Nanobody mutations against a Neisseria DUF4156 protein

The target is the DUF4156 domain-containing protein of Neisseria sp. 3986, possibly one domain of it: MMIRKPLLLLAAAAGLTACANNQTKLGTSGSQLSEIRYICIIDNPKAAQPELSSRIAQALQQNGIDSETVSLPAQRKRLYEKECQYNLRYSTAGNAQSLTQMSVLIRTPDHPVASLRYRPDPSDNVQQQIDNVIARLLMKQ

The starting binder is a nanobody (VHH), numbered sequentially along its chain: DVQLQESGGGLVQAGGSLRLSCAASGSISSLYIVGWWRQAPGKEREFVARIVNLDTITLADSVKGRFTISIDSAENTLALQMNRLKPEDTAVYYCFATSEKAYWGQGTQVTVSS

In silico complex, binder last:
């Protein structure tokens, strides 16, 4: 029974190391990440912070990526147009005063390109938190 | 963490020139993206210029032909040369950099009098 006890303890410790959310995960189309120059941001009105799509657009521009915001369902047709071959989805956890997590996914209609689950530093303001998410997402692997 | 500090702001008459500098606590050439934003009172931040991967320069349309962005490797600084300044260029100018996260300076005031 000796081997199972050490494995359970290692599993608990591995659980802590497996929570490194600030690492970009490349998807099936991950090789396309460095080629992206335009992204269609899908607005999420349920996100905890107001104007997150605008803040994401600003952070993308810092990284040399132009963007537009697309509101669903009204602008669903836009997502099929060539300029929107890449889209960005985002979600948040926490509330308006305490953003505890932000998740970002870049994809094509068919395949994921890159994703990141980010734990913001609570001492940063919201725009700095978003700037950090986008910088980390796009960081050269 | 990288610390960024701007200098070179001040008061200048329209048509004049200023050169802004941004010093970095680490090697500036190791930062993938570096650049400048500005913010005028009551306005949102406006992109001015950036360098990506030490070779790809982008300037905002409003400053093309007047502003030049460069890296001085010997001084380990990012520079913004601003010529033919207009009152509309009056703003706080911020140095920025990105690598594993986004870094910002505290800003330097540029005031262009008519």
């Amino acid at each position: 029974m000796m081997i199972r006890k050490p494995l359970l303890l290692l599993a608990a410790a591995a659980g802590l190391t497996a929570c490194a959310n600030n690492q970009t995960k490349l998807g099936t189309s991950g090789s396309q990440l460095s080629e992206i120059r335009y992204i269609c941001i899908i607005d999420n009105p349920k996100a905890a912070q107001p104007e997150l799509s605008s803040r994401i657009a600003q952070a993308l521009q810092q990284n040399g990526i132009d963007s537009e915001t697309v509101s669903l369902p009204a602008q669903r047709k836009r997502l099929y147009e060539k300029e929107c071959q890449y889209n960005l989805r985002y979600s948040t956890a926490g509330n308006a005063q305490s953003l505890t997590q932000m998740s970002v996914l870049i994809r094509t209609p068919d395949h994921p390109v890159a994703s990141l689950r980010y734990r913001p530093d609570p001492s940063d303001n919201v725009q700095q938190q978003i700037d950090n998410v986008i910088a980390r997402l796009l960081m050269k692997q | 963490d990288v610390q960024l500090q701007e200098s070179g702001g001040g008061l200048v008459q329209a048509g004049g020139s200023l050169r802004l500098s941004c010093a970095a606590s680490g090697s500036i050439s190791s930062l993938y993206i570096v650049g400048w934003w500005r913010q005028a009172p009551g306005k949102e931040r406006e992109f001015v210029a950036r360098i990506v991967n030490l070779d790809t320069i982008t300037l905002a349309d409003s400053v093309k032909g007047r502003f030049t962005i460069s890296i001085d490797s010997a001084e380990n600084t990012l520079a913004l040369q601003m010529n033919r300044l207009k009152p509309e260029d009056t703003a706080v100018y911020y140095c920025f950099a990105t690598s594993e996260k986004a870094y910002w300076g505290q800003g330097t005031q540029v005031t262009v009098s008519s």

All structures and binding effects described here come from computation, not measurement.

Candidate 1. After p.Ile33Gln and p.Arg50Trp, how well is the binder expected to bind? Prediction: Probably far less well than before. In the parent sequence, CDR1 Ile33 packs against target Asn63, while CDR2 Arg50 hydrogen-bonds to the backbone of target Gln61 and rests on Gly64. The candidate has no reliable pose. A rigid tryptophan may be unable to reproduce arginine's bond, but glutamine also makes position 33 polar, and the effects cannot be separated. The starting sequence remains the parent.

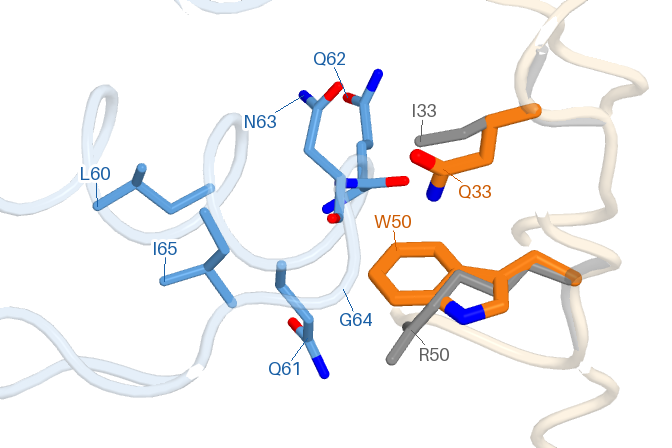
p.Ile33Gln and p.Arg50Trp overlaid on the parent's pose near target Leu60 to Ile65, with old side chains gray, new ones orange and target residues blue. Dashes in these pictures mark polar contacts in a single prediction; the description keeps to bonds found in a majority of the models.

Candidate 2. Does the variant with p.Tyr32Leu and p.Ser99Asp show enhanced predicted affinity over the parent sequence? Prediction: No, greatly diminished. CDR1 Tyr32 originally lies against target Lys140, and CDR3 Ser99 grazes target Ala135 and Met139. The model cannot place the candidate with confidence. Losing the aromatic ring or putting a charge beside nonpolar side chains could each be responsible. Neither mutation is kept.

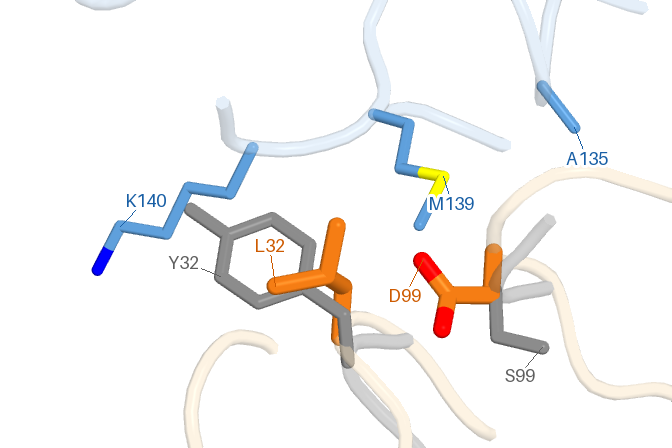
p.Tyr32Leu and p.Ser99Asp overlaid on the parent's pose, with target Ala135, Met139 and Lys140.

Candidate 3. How does predicted affinity change with p.Ser30Asp? Prediction: It falls. Ser30, in CDR1, has no steady contact with the target, yet adding a negative charge here leaves the pose uncertain. The contacts do not explain the decline, and the parent is unchanged.

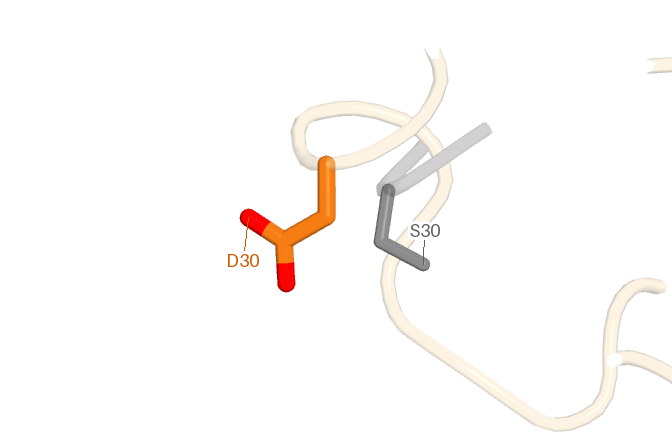
p.Ser30Asp, with no target residue close enough to draw.

Candidate 4. After p.Thr58Asp, how well is the binder expected to bind? Prediction: Probably much less well than before. CDR2 Thr58 makes no consistent target contact in this parent, and the aspartate variant has no dependable pose. No lost interaction of the threonine accounts for the result. The mutation is set aside.

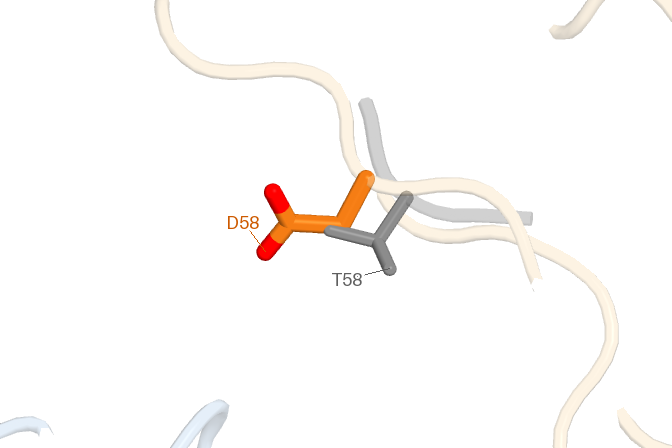
p.Thr58Asp, with no target residue within drawing range.

Candidate 5. Does the p.Lys101Ile variant show enhanced predicted affinity over the parent sequence? Prediction: No, sharply diminished. Lys101, in CDR3, packs against target Asn132, whereas the isoleucine variant cannot be placed reliably. A long, flexible side chain with a charged tip plausibly suits this polar neighbor better than a branched hydrocarbon does. Lysine stays.

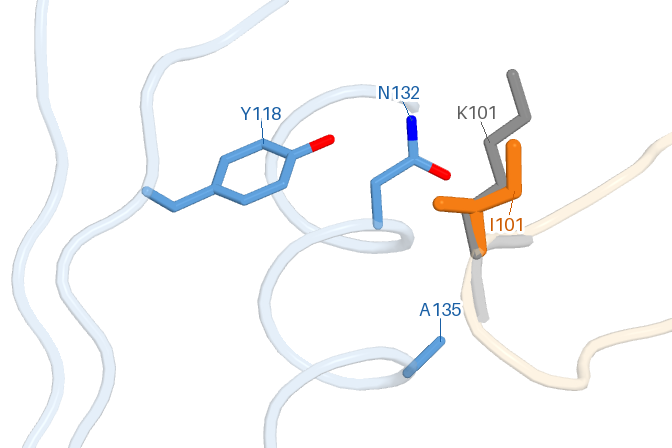
p.Lys101Ile overlaid on the parent's pose, with target Tyr118, Asn132 and Ala135.

Candidate 6. Describe the change in predicted affinity resulting from p.Leu31Phe and p.Ile33Val. Prediction: It rises. Both sites are in CDR1. Neither leucine nor phenylalanine at 31 touches the target steadily, and Val33 packs on target Asn63 as isoleucine does. Meanwhile, the binder's framework loses the packing of Phe47 on target Gln61 and the hydrogen bond from Trp104 to target Asp131. The contacts therefore do not explain the gain. A subtle change in loop shape is possible, but neither mutation can be credited alone. This candidate becomes the parent sequence.

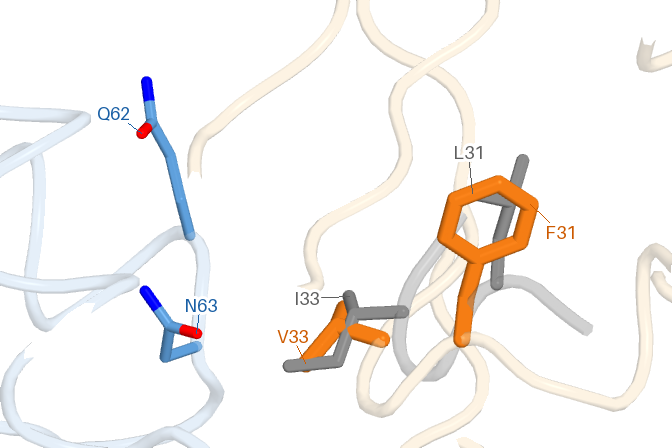
p.Leu31Phe and p.Ile33Val, with target Gln62 and Asn63.

Candidate 7. After p.Phe96Gln, how well is the binder expected to bind? Prediction: Probably less well than before. Phe96, at the base of CDR3, packs against target Gln62, which the new glutamine only brushes. The backbone hydrogen bond from binder Ala102 to target Gln128 also disappears. The flat ring likely offers a packing surface that a flexible amide cannot match, so phenylalanine is retained.

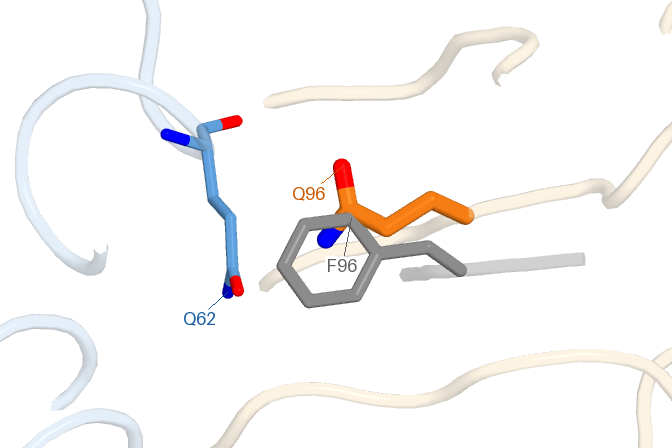
p.Phe96Gln beside target Gln62.

Candidate 8. Does the variant with p.Val52Ile and p.Glu100Thr show enhanced predicted affinity over the parent sequence? Prediction: No, greatly diminished. In the parent, CDR2 Val52 lightly touches target Asn63 and Gly64, and CDR3 Glu100 packs on target Met139. No trustworthy pose emerges for the candidate. Isoleucine adds bulk, while threonine removes reach and charge, and this comparison cannot say which matters. Both are dropped.

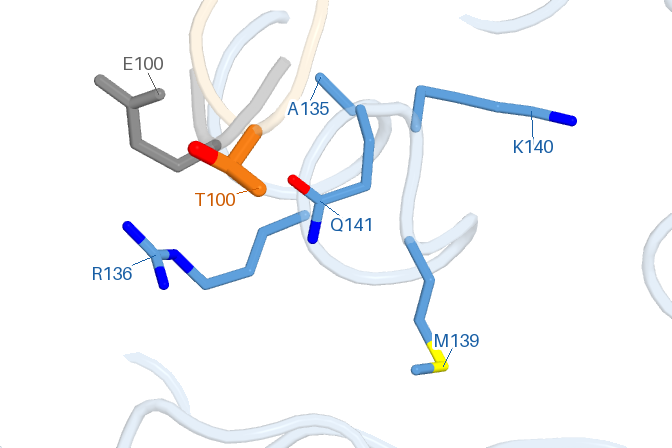
p.Glu100Thr, with target Ala135, Arg136, Met139, Lys140 and Gln141.

Candidate 9. How does predicted affinity change with p.Ala102Phe? Prediction: It falls steeply. CDR3 Ala102 sits against target Asp131, and its backbone hydrogen-bonds to target Gln128 and Asn132. With phenylalanine, the model finds no convincing pose. Backbone bonds require a close approach, which a large ring probably obstructs. Alanine stays.

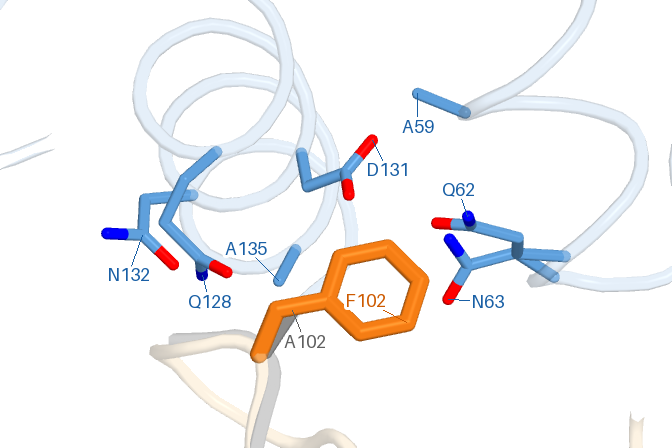
p.Ala102Phe overlaid on the parent's pose, with target Gln62, Asn63, Gln128, Asp131 and Asn132 among the residues drawn.

Candidate 10. After p.Thr58Asp is made in the current parent sequence, how well is the binder expected to bind? Prediction: Probably far better than before. Where threonine has no steady contact, Asp58 just reaches target Gly64. Larger changes occur elsewhere in the binder: the Ser29 backbone hydrogen-bonds to target Lys140, Tyr32 packs on target Asn63, and Glu100 packs on target Arg136, while Ala102 loses its bond to target Gln128. This suggests a small resettling of the interface more than a direct grip by aspartate. The same mutation is strongly unfavorable in candidate 4, which lacks Phe31 and Val33, so its predicted effect depends on the surrounding sequence. This candidate becomes the parent.

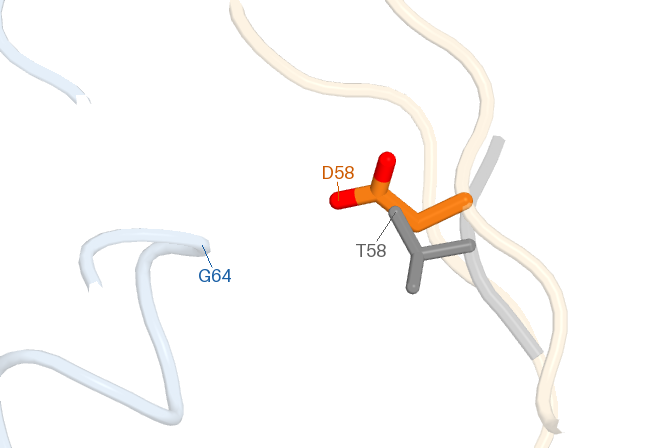
p.Thr58Asp beside target Gly64.

Candidate 11. Does the p.Arg50Leu variant show enhanced predicted affinity over the parent sequence? Prediction: No, much diminished. CDR2 Arg50 hydrogen-bonds to the target's Gln61 backbone and packs on its Gly64. Leucine is shorter and has no side-chain hydrogen-bond donor, and the pose becomes unreliable. Together with candidate 1, this suggests that the site needs arginine's reach and polar tip, which hydrophobic bulk does not replace. Arginine is kept.

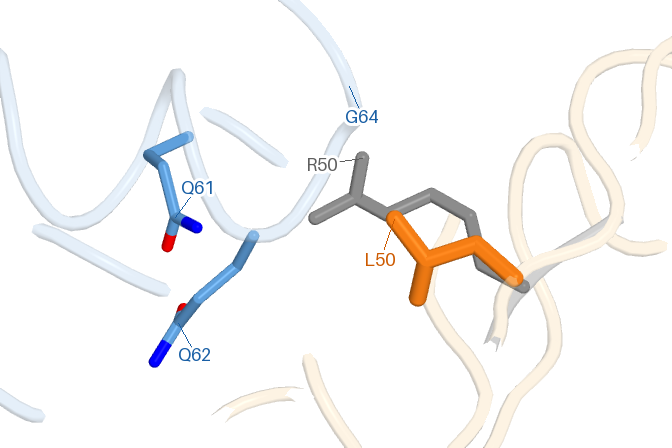
p.Arg50Leu overlaid on the parent's pose, with target Gln61, Gln62 and Gly64.

Candidate 12. Describe the change in predicted affinity resulting from p.Phe96Tyr. Prediction: It drops sharply. Tyrosine adds only a hydroxyl to the CDR3 ring that packs on target Gln62, yet the candidate cannot be positioned with confidence. The hydroxyl may be crowded, or buried without a partner. Since glutamine is also unfavorable here, the site appears to prefer a wholly nonpolar ring. The parent keeps Phe96.

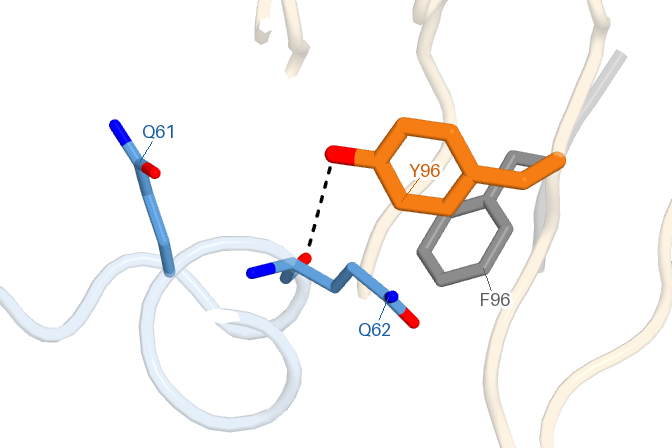
p.Phe96Tyr, with target Gln61 and Gln62.

Candidate 13. After p.Leu54Ser, how well is the binder expected to bind? Prediction: Probably better than before. CDR2 Leu54 makes only glancing contact with target Lys140, whereas Ser54 forms a hydrogen bond with it. Exchanging a poorly packed hydrophobic group for a small polar partner to the lysine is a likely source of the gain. This candidate becomes the parent sequence.

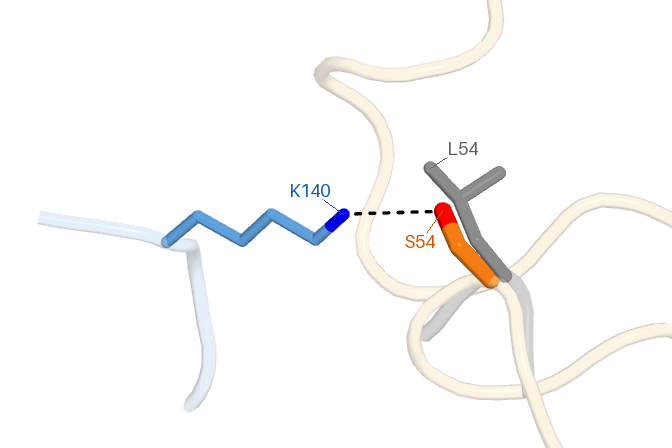
p.Leu54Ser beside target Lys140.

Candidate 14. Does the variant with p.Ser30Asp and p.Tyr32Arg show enhanced predicted affinity over the parent sequence? Prediction: No, comparable. In CDR1, Asp30 skims target Lys140 just as serine does. Tyr32 packs on target Asn63 and Leu138; arginine keeps the Leu138 contact and hydrogen-bonds to the Asn63 backbone, but brings its positive charge near target Arg37. Binder Asn53 gains a hydrogen bond to the backbone of target Ser34, while binder Ser54 loses its bond to target Lys140. Gains and losses may roughly cancel, though the share of each mutation is unknown. The parent is unchanged.

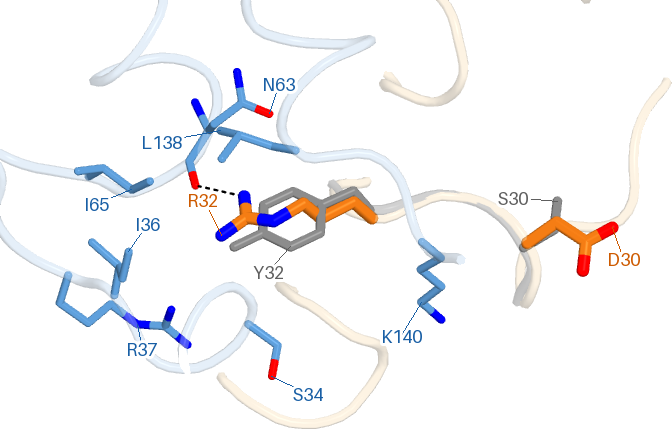
p.Ser30Asp and p.Tyr32Arg, with target Ser34, Arg37, Asn63, Leu138 and Lys140 among the residues drawn.

Candidate 15. How does predicted affinity change with p.Glu100Thr alone? Prediction: It falls steeply. CDR3 Glu100 lies against target Arg136 and Met139, and the threonine variant has no reliable pose. Glutamate's length probably lets it reach both, and its negative charge should suit the nearby arginine. This mutation could also account for candidate 8, although that has a different parent and leaves the effect of p.Val52Ile unresolved. Glutamate stays.

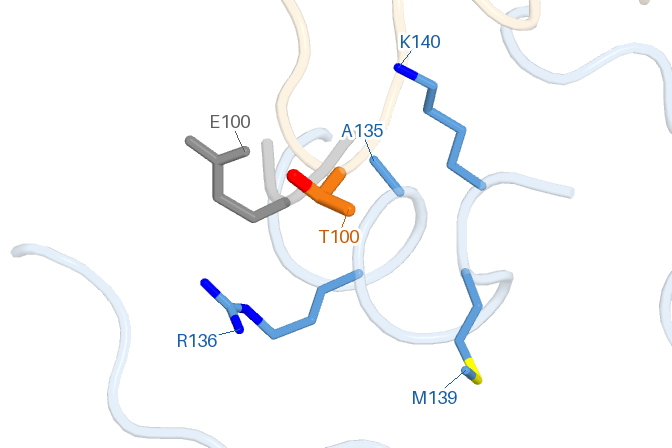
p.Glu100Thr, with target Ala135, Arg136, Met139 and Lys140.

Candidate 16. After p.Ser99Pro, how well is the binder expected to bind? Prediction: Probably far less well than before. CDR3 Ser99 only grazes target Ala135, Arg136 and Met139, but with proline the model cannot settle on a pose. Proline restricts the backbone and removes its amide hydrogen, which may distort the loop that presents binder Thr98 and Glu100 to the target. The mutation is not kept.

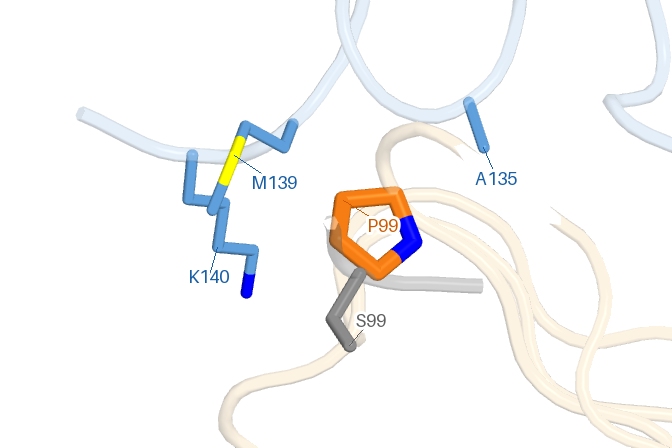
p.Ser99Pro overlaid on the parent's pose, with target Ala135, Met139 and Lys140.

The best design overall is candidate 13, which carries p.Leu31Phe, p.Ile33Val, p.Leu54Ser and p.Thr58Asp. It is predicted to bind far better than the starting nanobody, and its interface is modelled with confidence.

Its sequence is: DVQLQESGGGLVQAGGSLRLSCAASGSISSFYVVGWWRQAPGKEREFVARIVNSDTIDLADSVKGRFTISIDSAENTLALQMNRLKPEDTAVYYCFATSEKAYWGQGTQVTVSS

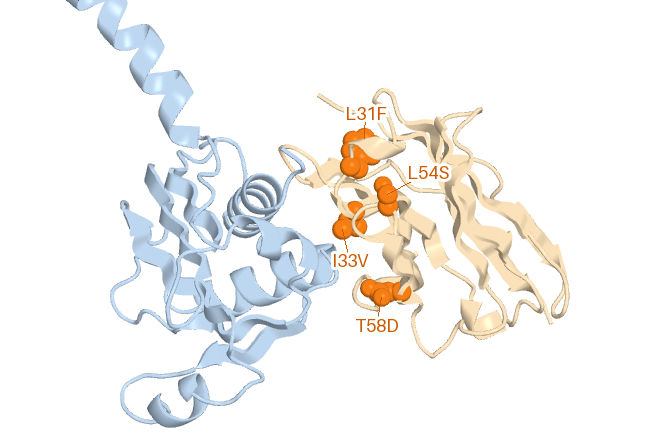
The whole final complex, with the target pale blue, the binder pale orange and side chains that differ from the start as orange spheres.

The predictions favor a binder that covers two neighboring target patches. The first is the helical stretch from Gln61 to Asn63, with the adjoining loop residue Gly64. Here they favor a long hydrogen-bond donor, binder Arg50, reaching the target's Gln61 backbone, and a nonpolar ring, binder Phe96, against target Gln62, which framework Trp37 also touches. Binder Tyr32 and Val33 pack on target Asn63, and binder Thr98 hydrogen-bonds to it.

The second patch runs from target Asn132 along a helix to the loop residues Met139 and Lys140. The favored arrangement has a small residue at binder position 102 so that its backbone can bond to target Asn132, with the long, charged binder Lys101 alongside. A long acidic side chain, binder Glu100, lies against target Arg136 and Met139. Target Lys140 takes hydrogen bonds from the binder's small, polar Ser54 and its Ser29 backbone. At the binder's margin, Asp58 is favored only in the sequence carrying Phe31 and Val33.

On these predictions, the changes to avoid in the binder are hydrophobic replacements for Arg50 or Lys101, polar groups at 96, proline at 99, a short neutral side chain at 100 and bulk at 102.